Target, the large ribosomal subunit protein uL10 from candidate-phyla bacteria (possibly a single domain): MPKTKAQKAQQIEELAGKLSSSKAAVVAEFSALTMADLDNIRKKARDGQVSFRVVKNTLLTKAAQQAGVKDFDVSKIARQLLMATGDDEIAVSKLVYQFAQGSADRVKVYSGIIDRQVVPIDMIIQLAQLPSREELLAKVVGSLSAPISGFVRALGWPLQGFYNIVKALRESRA

Starting nanobody, numbered sequentially along the chain: QVQLVESGGGLVQPGRSLRLSCAASGYKSPFILMAWYRQAPGKQRELVASILFSGSTDYADSVKGRFTISRDNGKNTVYLQMNSLKPEDTAVYYCNVGYKGYWGQGTQVTVSS

Backbone model:
Amino acid sequence: MPKTKAQKAQQIEELAGKLSSSKAAVVAEFSALTMADLDNIRKKARDGQVSFRVVKNTLLTKAAQQAGVKDFDVSKIARQLLMATGDDEIAVSKLVYQFAQGSADRVKVYSGIIDRQVVPIDMIIQLAQLPSREELLAKVVGSLSAPISGFVRALGWPLQGFYNIVKALRESRA
Amino acid sequence: QVQLVESGGGLVQPGRSLRLSCAASGYKSPFILMAWYRQAPGKQRELVASILFSGSTDYADSVKGRFTISRDNGKNTVYLQMNSLKPEDTAVYYCNVGYKGYWGQGTQVTVSS
Repeated sequence: MPKTKAQKAQQIEELAGKLSSSKAAVVAEFSALTMADLDNIRKKARDGQVSFRVVKNTLLTKAAQQAGVKDFDVSKIARQLLMATGDDEIAVSKLVYQFAQGSADRVKVYSGIIDRQVVPIDMIIQLAQLPSREELLAKVVGSLSAPISGFVRALGWPLQGFYNIVKALRESRA
Repeated sequence: QVQLVESGGGLVQPGRSLRLSCAASGYKSPFILMAWYRQAPGKQRELVASILFSGSTDYADSVKGRFTISRDNGKNTVYLQMNSLKPEDTAVYYCNVGYKGYWGQGTQVTVSS
């Protein structure tokens, strides 16, 4: 059943509120997901203090405009969208990225929004690959006697994917 | 090539303050994670504070309320303001960017009367 004008306005307000109050949001496209798939990620989101919802592209576009998120327009994306939001950008990024990685291309990370600014997908991937905040604080990092390891070529300004390029080169040559 | 230039260490009396800084050069994009670690004599290196590109921070319990990490993304520089220093804070402090990626040479902080 299509939503009424009042119901759409309320959803836009709710989405804009989440975007304004959350440190991070990650948006992904999806297709061919079952209710079991969605229930599974909803459970993981709750366990990780992450808000998760399926969103309509036109309503999210309007909500982002209302929240002051510039350069964010998903109204022309044909696939369905999901959005995860929360105050821990590592946790939000991990939730969506890991879901996408296990989805056989049914889920694809589309965009990230941090502090109401659109960020490159590579930043979301890098955040997802970091240890959790608890792990960072608990771990003792190895020896500091080693020099700065590896040569990293300057790749020009601005390269957000520098880490991923080094990783990809190592994997391609292994 | 990425270079990390640390500064601000020294010898201070207990209760005083120091501000460490670490500037990363040779890489134009901001690092996602920047952090300060420390290693006291005879101990393993430990995380002191970390900060994400977004400004989100985390601190070791031993320094909460006394130390403040901050960063300037335009300068690719991370700072550690260390207030109310204790003899237990004596260590070599290391700048880290890119999580297990690049490390500075370390700067000595000594807190003693």

The site was largely hydrophobic, with charged edges. Target helices supplied M123, Q126, L127, L136 and L137, loops added L130, P131 and V141, and K23, E89 and R133 offered polar partners. All structures here were modeled, so every effect on binding is a prediction, not a measurement. Each mutant was built on the best design so far, the incumbent, and compared with it. Edited positions are always the binder's.

## Mutant 1: F53L/S54R

The modeled complex suggested that F53L/S54R greatly loosened binding. In CDR2, F53 had rested on target M123, while S54 hydrogen-bonded to target E89 and, through its backbone, K23. The mutant could not be placed reliably. A smaller hydrophobe or a bulky cation beside K23 could each have been responsible.

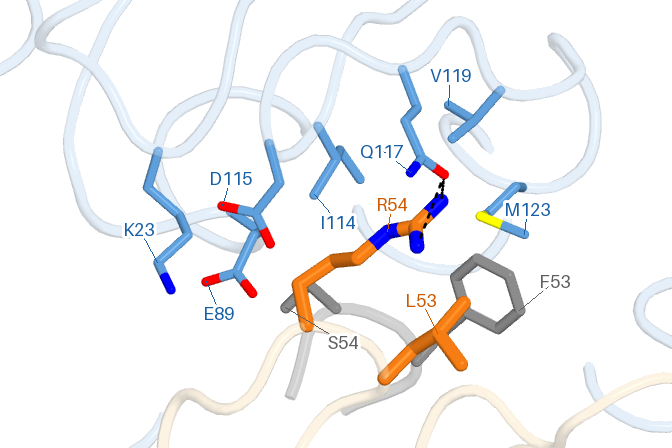
F53L/S54R near target K23, E89 and M123, with old side chains gray, new ones orange and target residues blue. The close-ups each come from a single predicted structure, whose polar contacts are dashed; the text counts only contacts that most of the models share.

## Mutant 2: S54T/D58K

When S54T/D58K was introduced, predicted binding weakened sharply, and no dependable pose emerged. D58, also in CDR2, had formed a salt bridge with target R133 and lain against L137. Lysine probably turned that attraction into repulsion, though threonine's extra methyl at 54 may also have hurt.

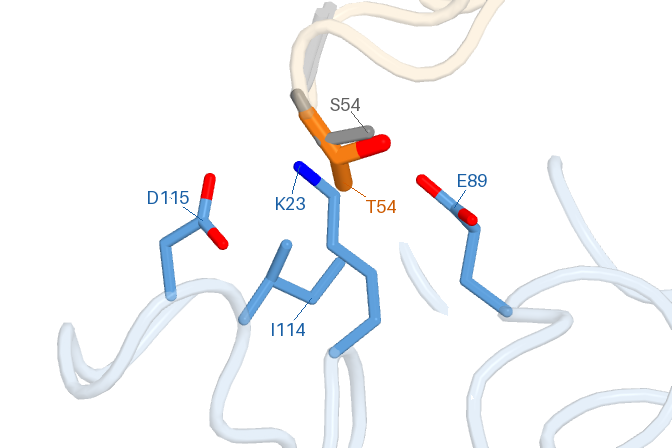
S54T laid onto the earlier pose, near target K23 and E89.

## Mutant 3: S29Y/Y99W

One would expect S29Y/Y99W to bind more weakly than the incumbent. S29 in CDR1 had only grazed target W157 and L159, whereas Y99 in CDR3 sat against P131 and L136. Both edits added bulk, perhaps too much, but the mutant's placement was too uncertain to tell.

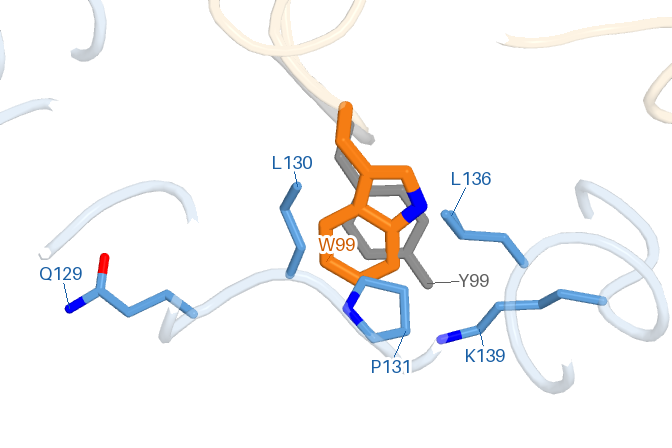
Y99W near target L130, P131 and L136.

## Mutant 4: S29Y/Y99N

S29Y/Y99N was likewise predicted to leave the binder less able to bind, again without a trustworthy pose. Asparagine lacks the ring that had covered target P131 and L136. Because this mutant and the previous one shared S29Y, neither loss could be pinned on position 99.

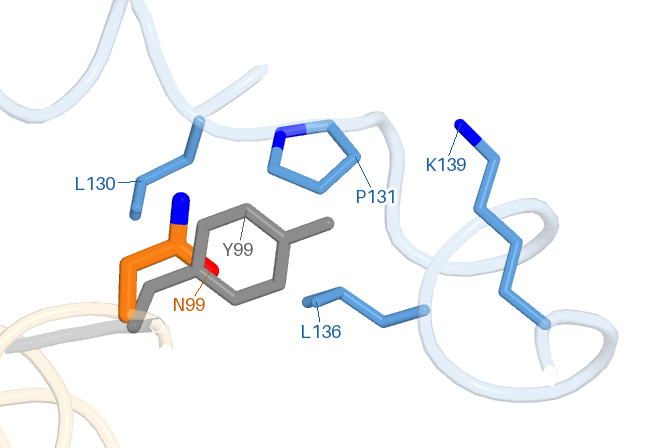
Y99N laid onto the earlier pose, near target P131 and L136.

## Mutant 5: P30R/G101D

With P30R/G101D applied, predicted binding went up, and this became the incumbent. P30 in CDR1 had brushed target W157, but R30 found no lasting partner, and CDR3 position 101 had none before or after. The pose shifted, and framework W103 lost its contact with target V141. These contacts did not explain the gain.

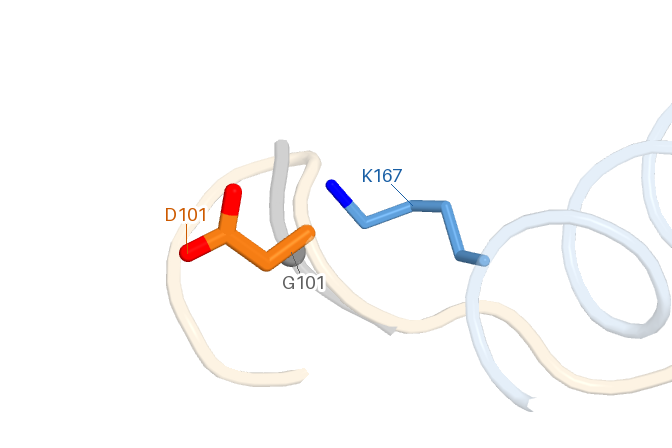
G101D near target K167, with the old binder laid onto the new pose.

## Mutant 6: S56G/D58P

Relative to the incumbent, S56G/D58P made a far poorer binder in the model, with no settled pose. S56 in CDR2 had been hydrogen-bonding to target K23 and E89, and D58 pairing with R133. The edits removed both polar side chains and may also have distorted the backbone.

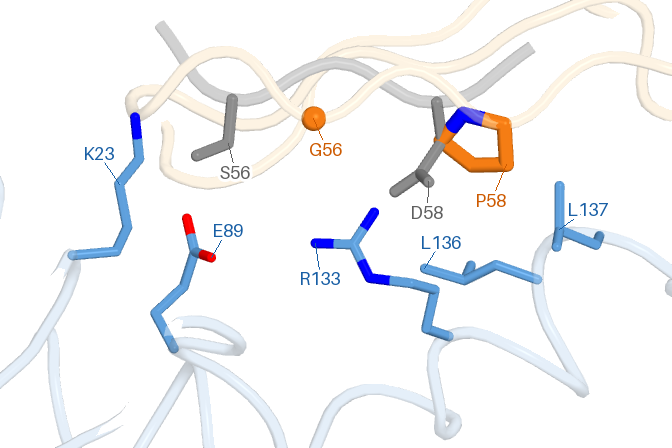
S56G/D58P near target K23, E89, R133 and L137.

## Mutant 7: D101I

The modeling suggested that D101I loosened binding severely, leaving the binder's position unresolved. D101 had held no persistent contact with the target, so no lost interaction accounted for this. A branched hydrophobe may have disfavored the CDR3 shape that glycine and aspartate allowed.

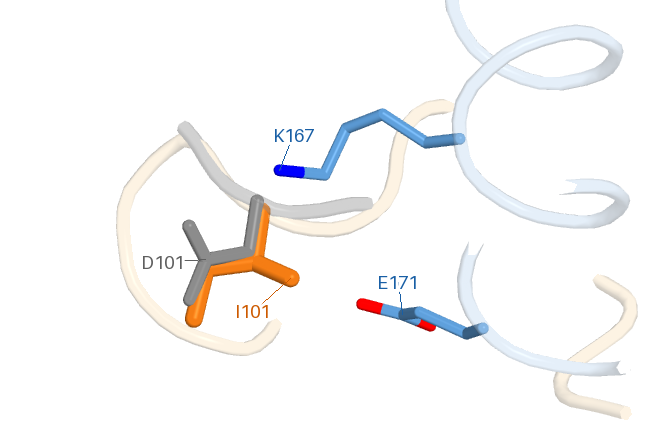
D101I laid onto the earlier pose, near target K167 and E171.

## Mutant 8: I32N/S56K

When I32N/S56K was introduced, computed binding was much weakened and no reliable complex formed. I32 in CDR1 had nestled against target M123, Q126 and L127, a mostly nonpolar patch ill suited to asparagine. Lysine at 56 replaced a hydroxyl bonded to K23 and E89 with a long cation. Either could have done the damage.

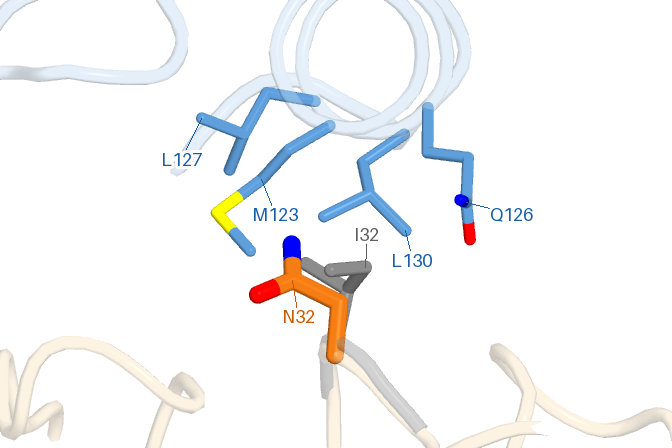
I32N laid onto the earlier pose, near target M123, Q126 and L127.

## Mutant 9: D58Q

One would expect D58Q to bind more tightly, and it became the incumbent. Glutamine gave up the salt bridge to target R133 but hydrogen-bonded to that residue's backbone, while still lying against R133 and L137. The pose shifted, and binder L52 lost touch with target I90. A longer, neutral amide apparently suited this spot better than a charge pair.

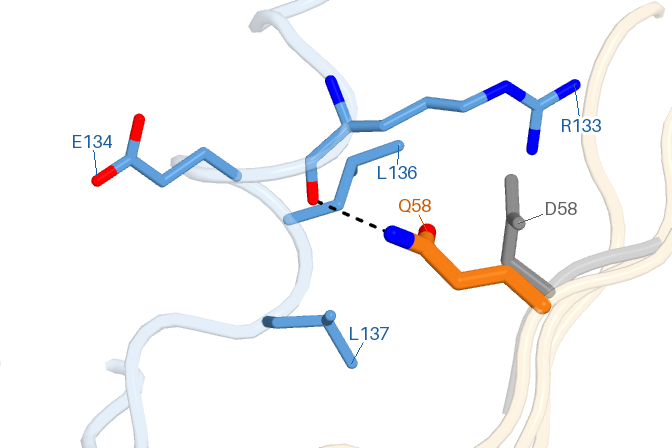
D58Q near target R133, L136 and L137.

## Mutant 10: Y102R

Y102R was predicted to leave the binder less able to bind. In CDR3, Y102 had originally touched target I148 and V152, but by now neither it nor arginine engaged the target consistently. As the pose moved, binder Y99 lost target L136, and the hydrogen bond to K23 passed from S56 to the S54 backbone. The cost was probably indirect.

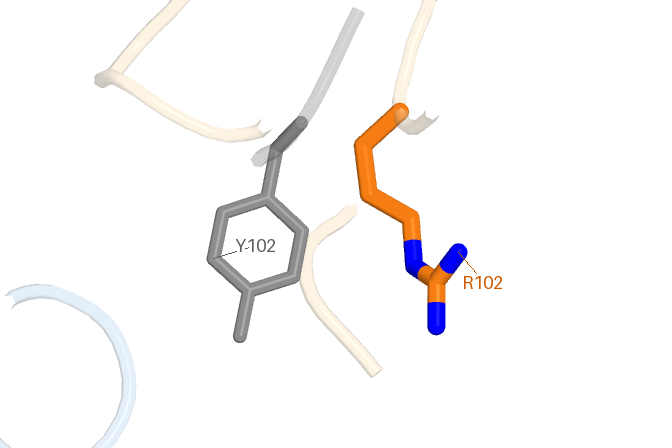
Y102R with the old binder laid onto the new pose and no target residue close enough to draw.

## Mutant 11: Y59F/G98N

With Y59F/G98N applied, predicted binding rose greatly, giving a new incumbent. Position 59 in CDR2 only skimmed target L137 with either ring, and N98 in CDR3 made light contact with Q126 and L130, where glycine had made none consistently.

The larger changes lay elsewhere. In the shifted pose, binder R30 formed a salt bridge with target D122, Y99 reached V141, and the S54 backbone took over the K23 hydrogen bond from S56. Better seating may explain the gain, but neither edit was tested alone.

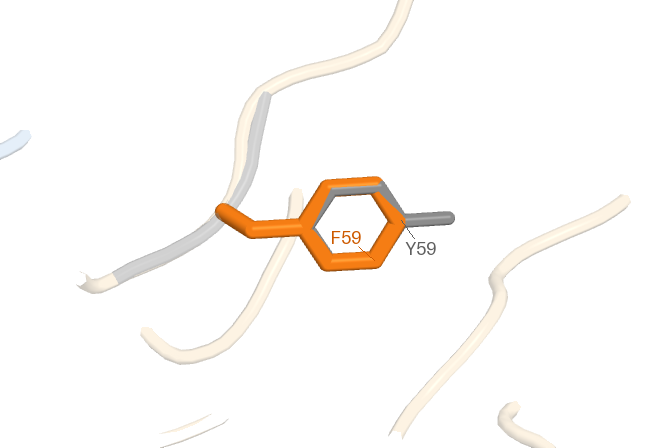
Y59F with the old binder laid onto the new pose and no target residue close enough to draw.

## Mutant 12: Q58E

Relative to the incumbent, Q58E made a poorer binder in the model. Glutamate restored a salt bridge to target R133 but lost the backbone hydrogen bond and the L137 contact, and binder Y99 slipped off V141. The two side chains are nearly the same size, so the amide probably mattered: it can donate a hydrogen bond, which a carboxylate cannot.

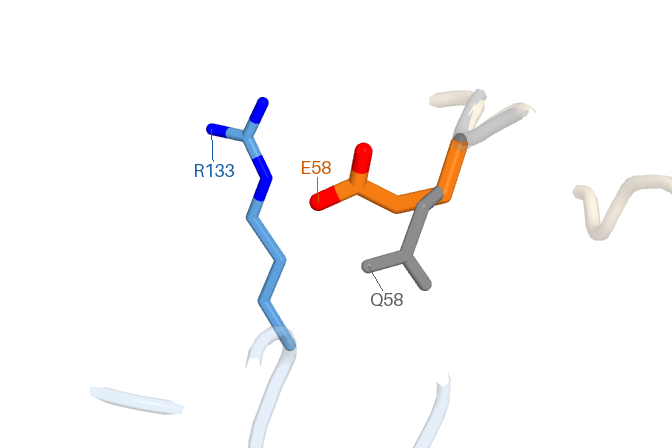
Q58E near target R133, with the old binder laid onto the new pose.

## Mutant 13: Q58G/Y99N

The modeled complex suggested that Q58G/Y99N loosened binding. Glycine kept none of glutamine's hold on target R133 and L137, and N99 retained P131 while losing L136 and V141. The shifted pose brought framework R45 against target L144, evidently too little to offset the losses at both positions.

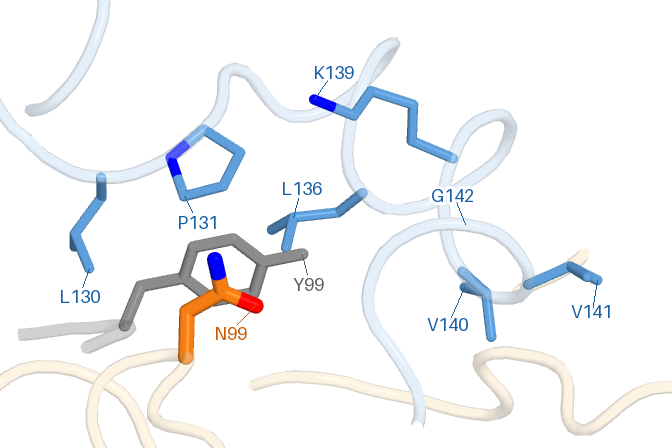
Y99N near target P131, L136 and V141.

## Mutant 14: S29T/L52N

When S29T/L52N was introduced, predicted binding fell steeply, and the binder found no convincing placement. S29 had been only in glancing contact with target Q126, while L52 in CDR2 lay against E89 and L127. Putting a polar amide on that target leucine seemed the likelier cause, though the edits were not separated.

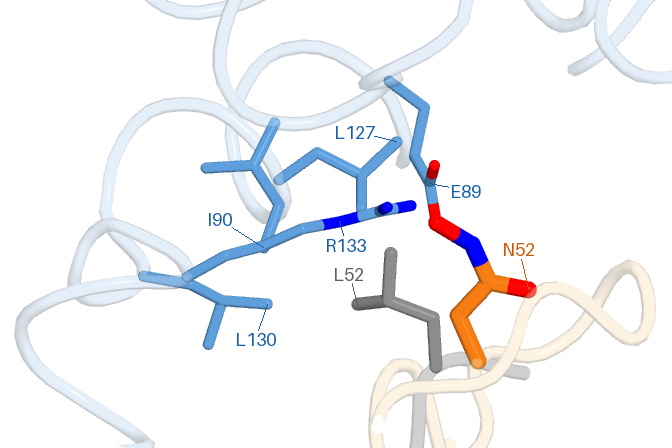
L52N near target E89, I90 and L127.

## Mutant 15: S54P

One would expect S54P to bind far more weakly. The binder adopted a different pose, with proline against target I114 and Q117 in place of serine's bonds to K23 and E89. Proline has no hydroxyl and constrains the backbone, so it probably could not maintain that polar anchor.

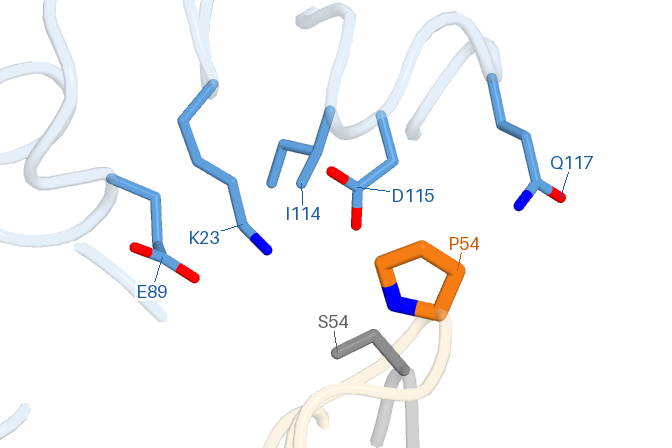
S54P near target K23, E89, I114 and Q117.

## Mutant 16: F53D

F53D was predicted to leave the binder much less able to bind, with no credible pose. F53 by now covered target I114, M123 and L127. Aspartate removed the ring and presented a charge to three hydrophobic side chains, a likely reason for the collapse.

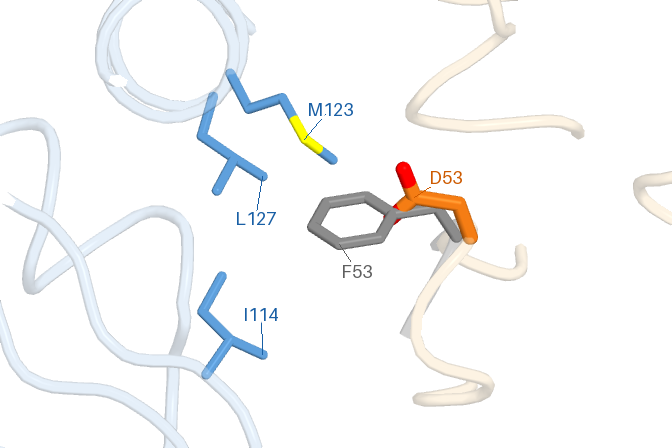
F53D laid onto the earlier pose, near target I114, M123 and L127.

## The final design and what the target favors

The best design was mutant 11, which carried P30R/D58Q/Y59F/G98N/G101D. It had a confidently modeled interface and was predicted to bind far better than the start.

Final sequence: QVQLVESGGGLVQPGRSLRLSCAASGYKSRFILMAWYRQAPGKQRELVASILFSGSTQFADSVKGRFTISRDNGKNTVYLQMNSLKPEDTAVYYCNVNYKDYWGQGTQVTVSS

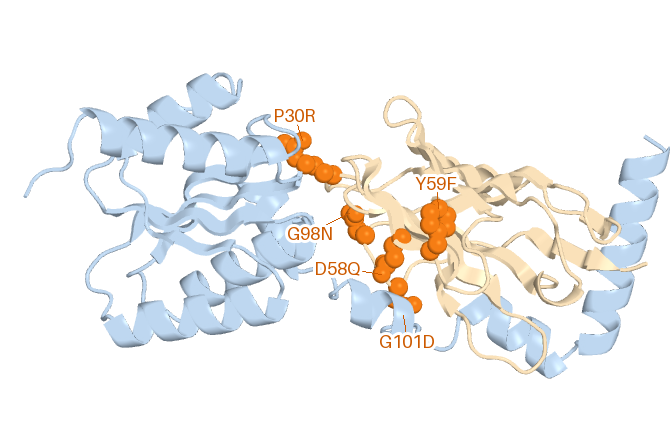
The whole final complex, with the target pale blue, the binder pale orange and side chains that differ from the start as orange spheres.

The predictions favored a hydrophobic center. Binder I32, L52 and F53 shared target L127, with I32 and F53 also covering M123. Binder L33, L47 and Y99 shared target L136, and the Y99 ring extended to P131 and V141. The clearest single-edit evidence supported a large nonpolar side chain at 53.

At the edges, they favored serines at 54 and 56 for target E89 and K23, arginine at 30 for D122, and glutamine over either acid at 58 for the R133 backbone and L137. F59, N98 and D101 were part of the favored design despite little direct contact, although each arrived in a paired edit.

The predictions argued against a charge at 53, proline at 54, isoleucine at 101 and arginine at 102. Polar replacements at 32, 52 and 99, and cations at 54, 56 and 58, also fared poorly, but were seen only alongside other edits.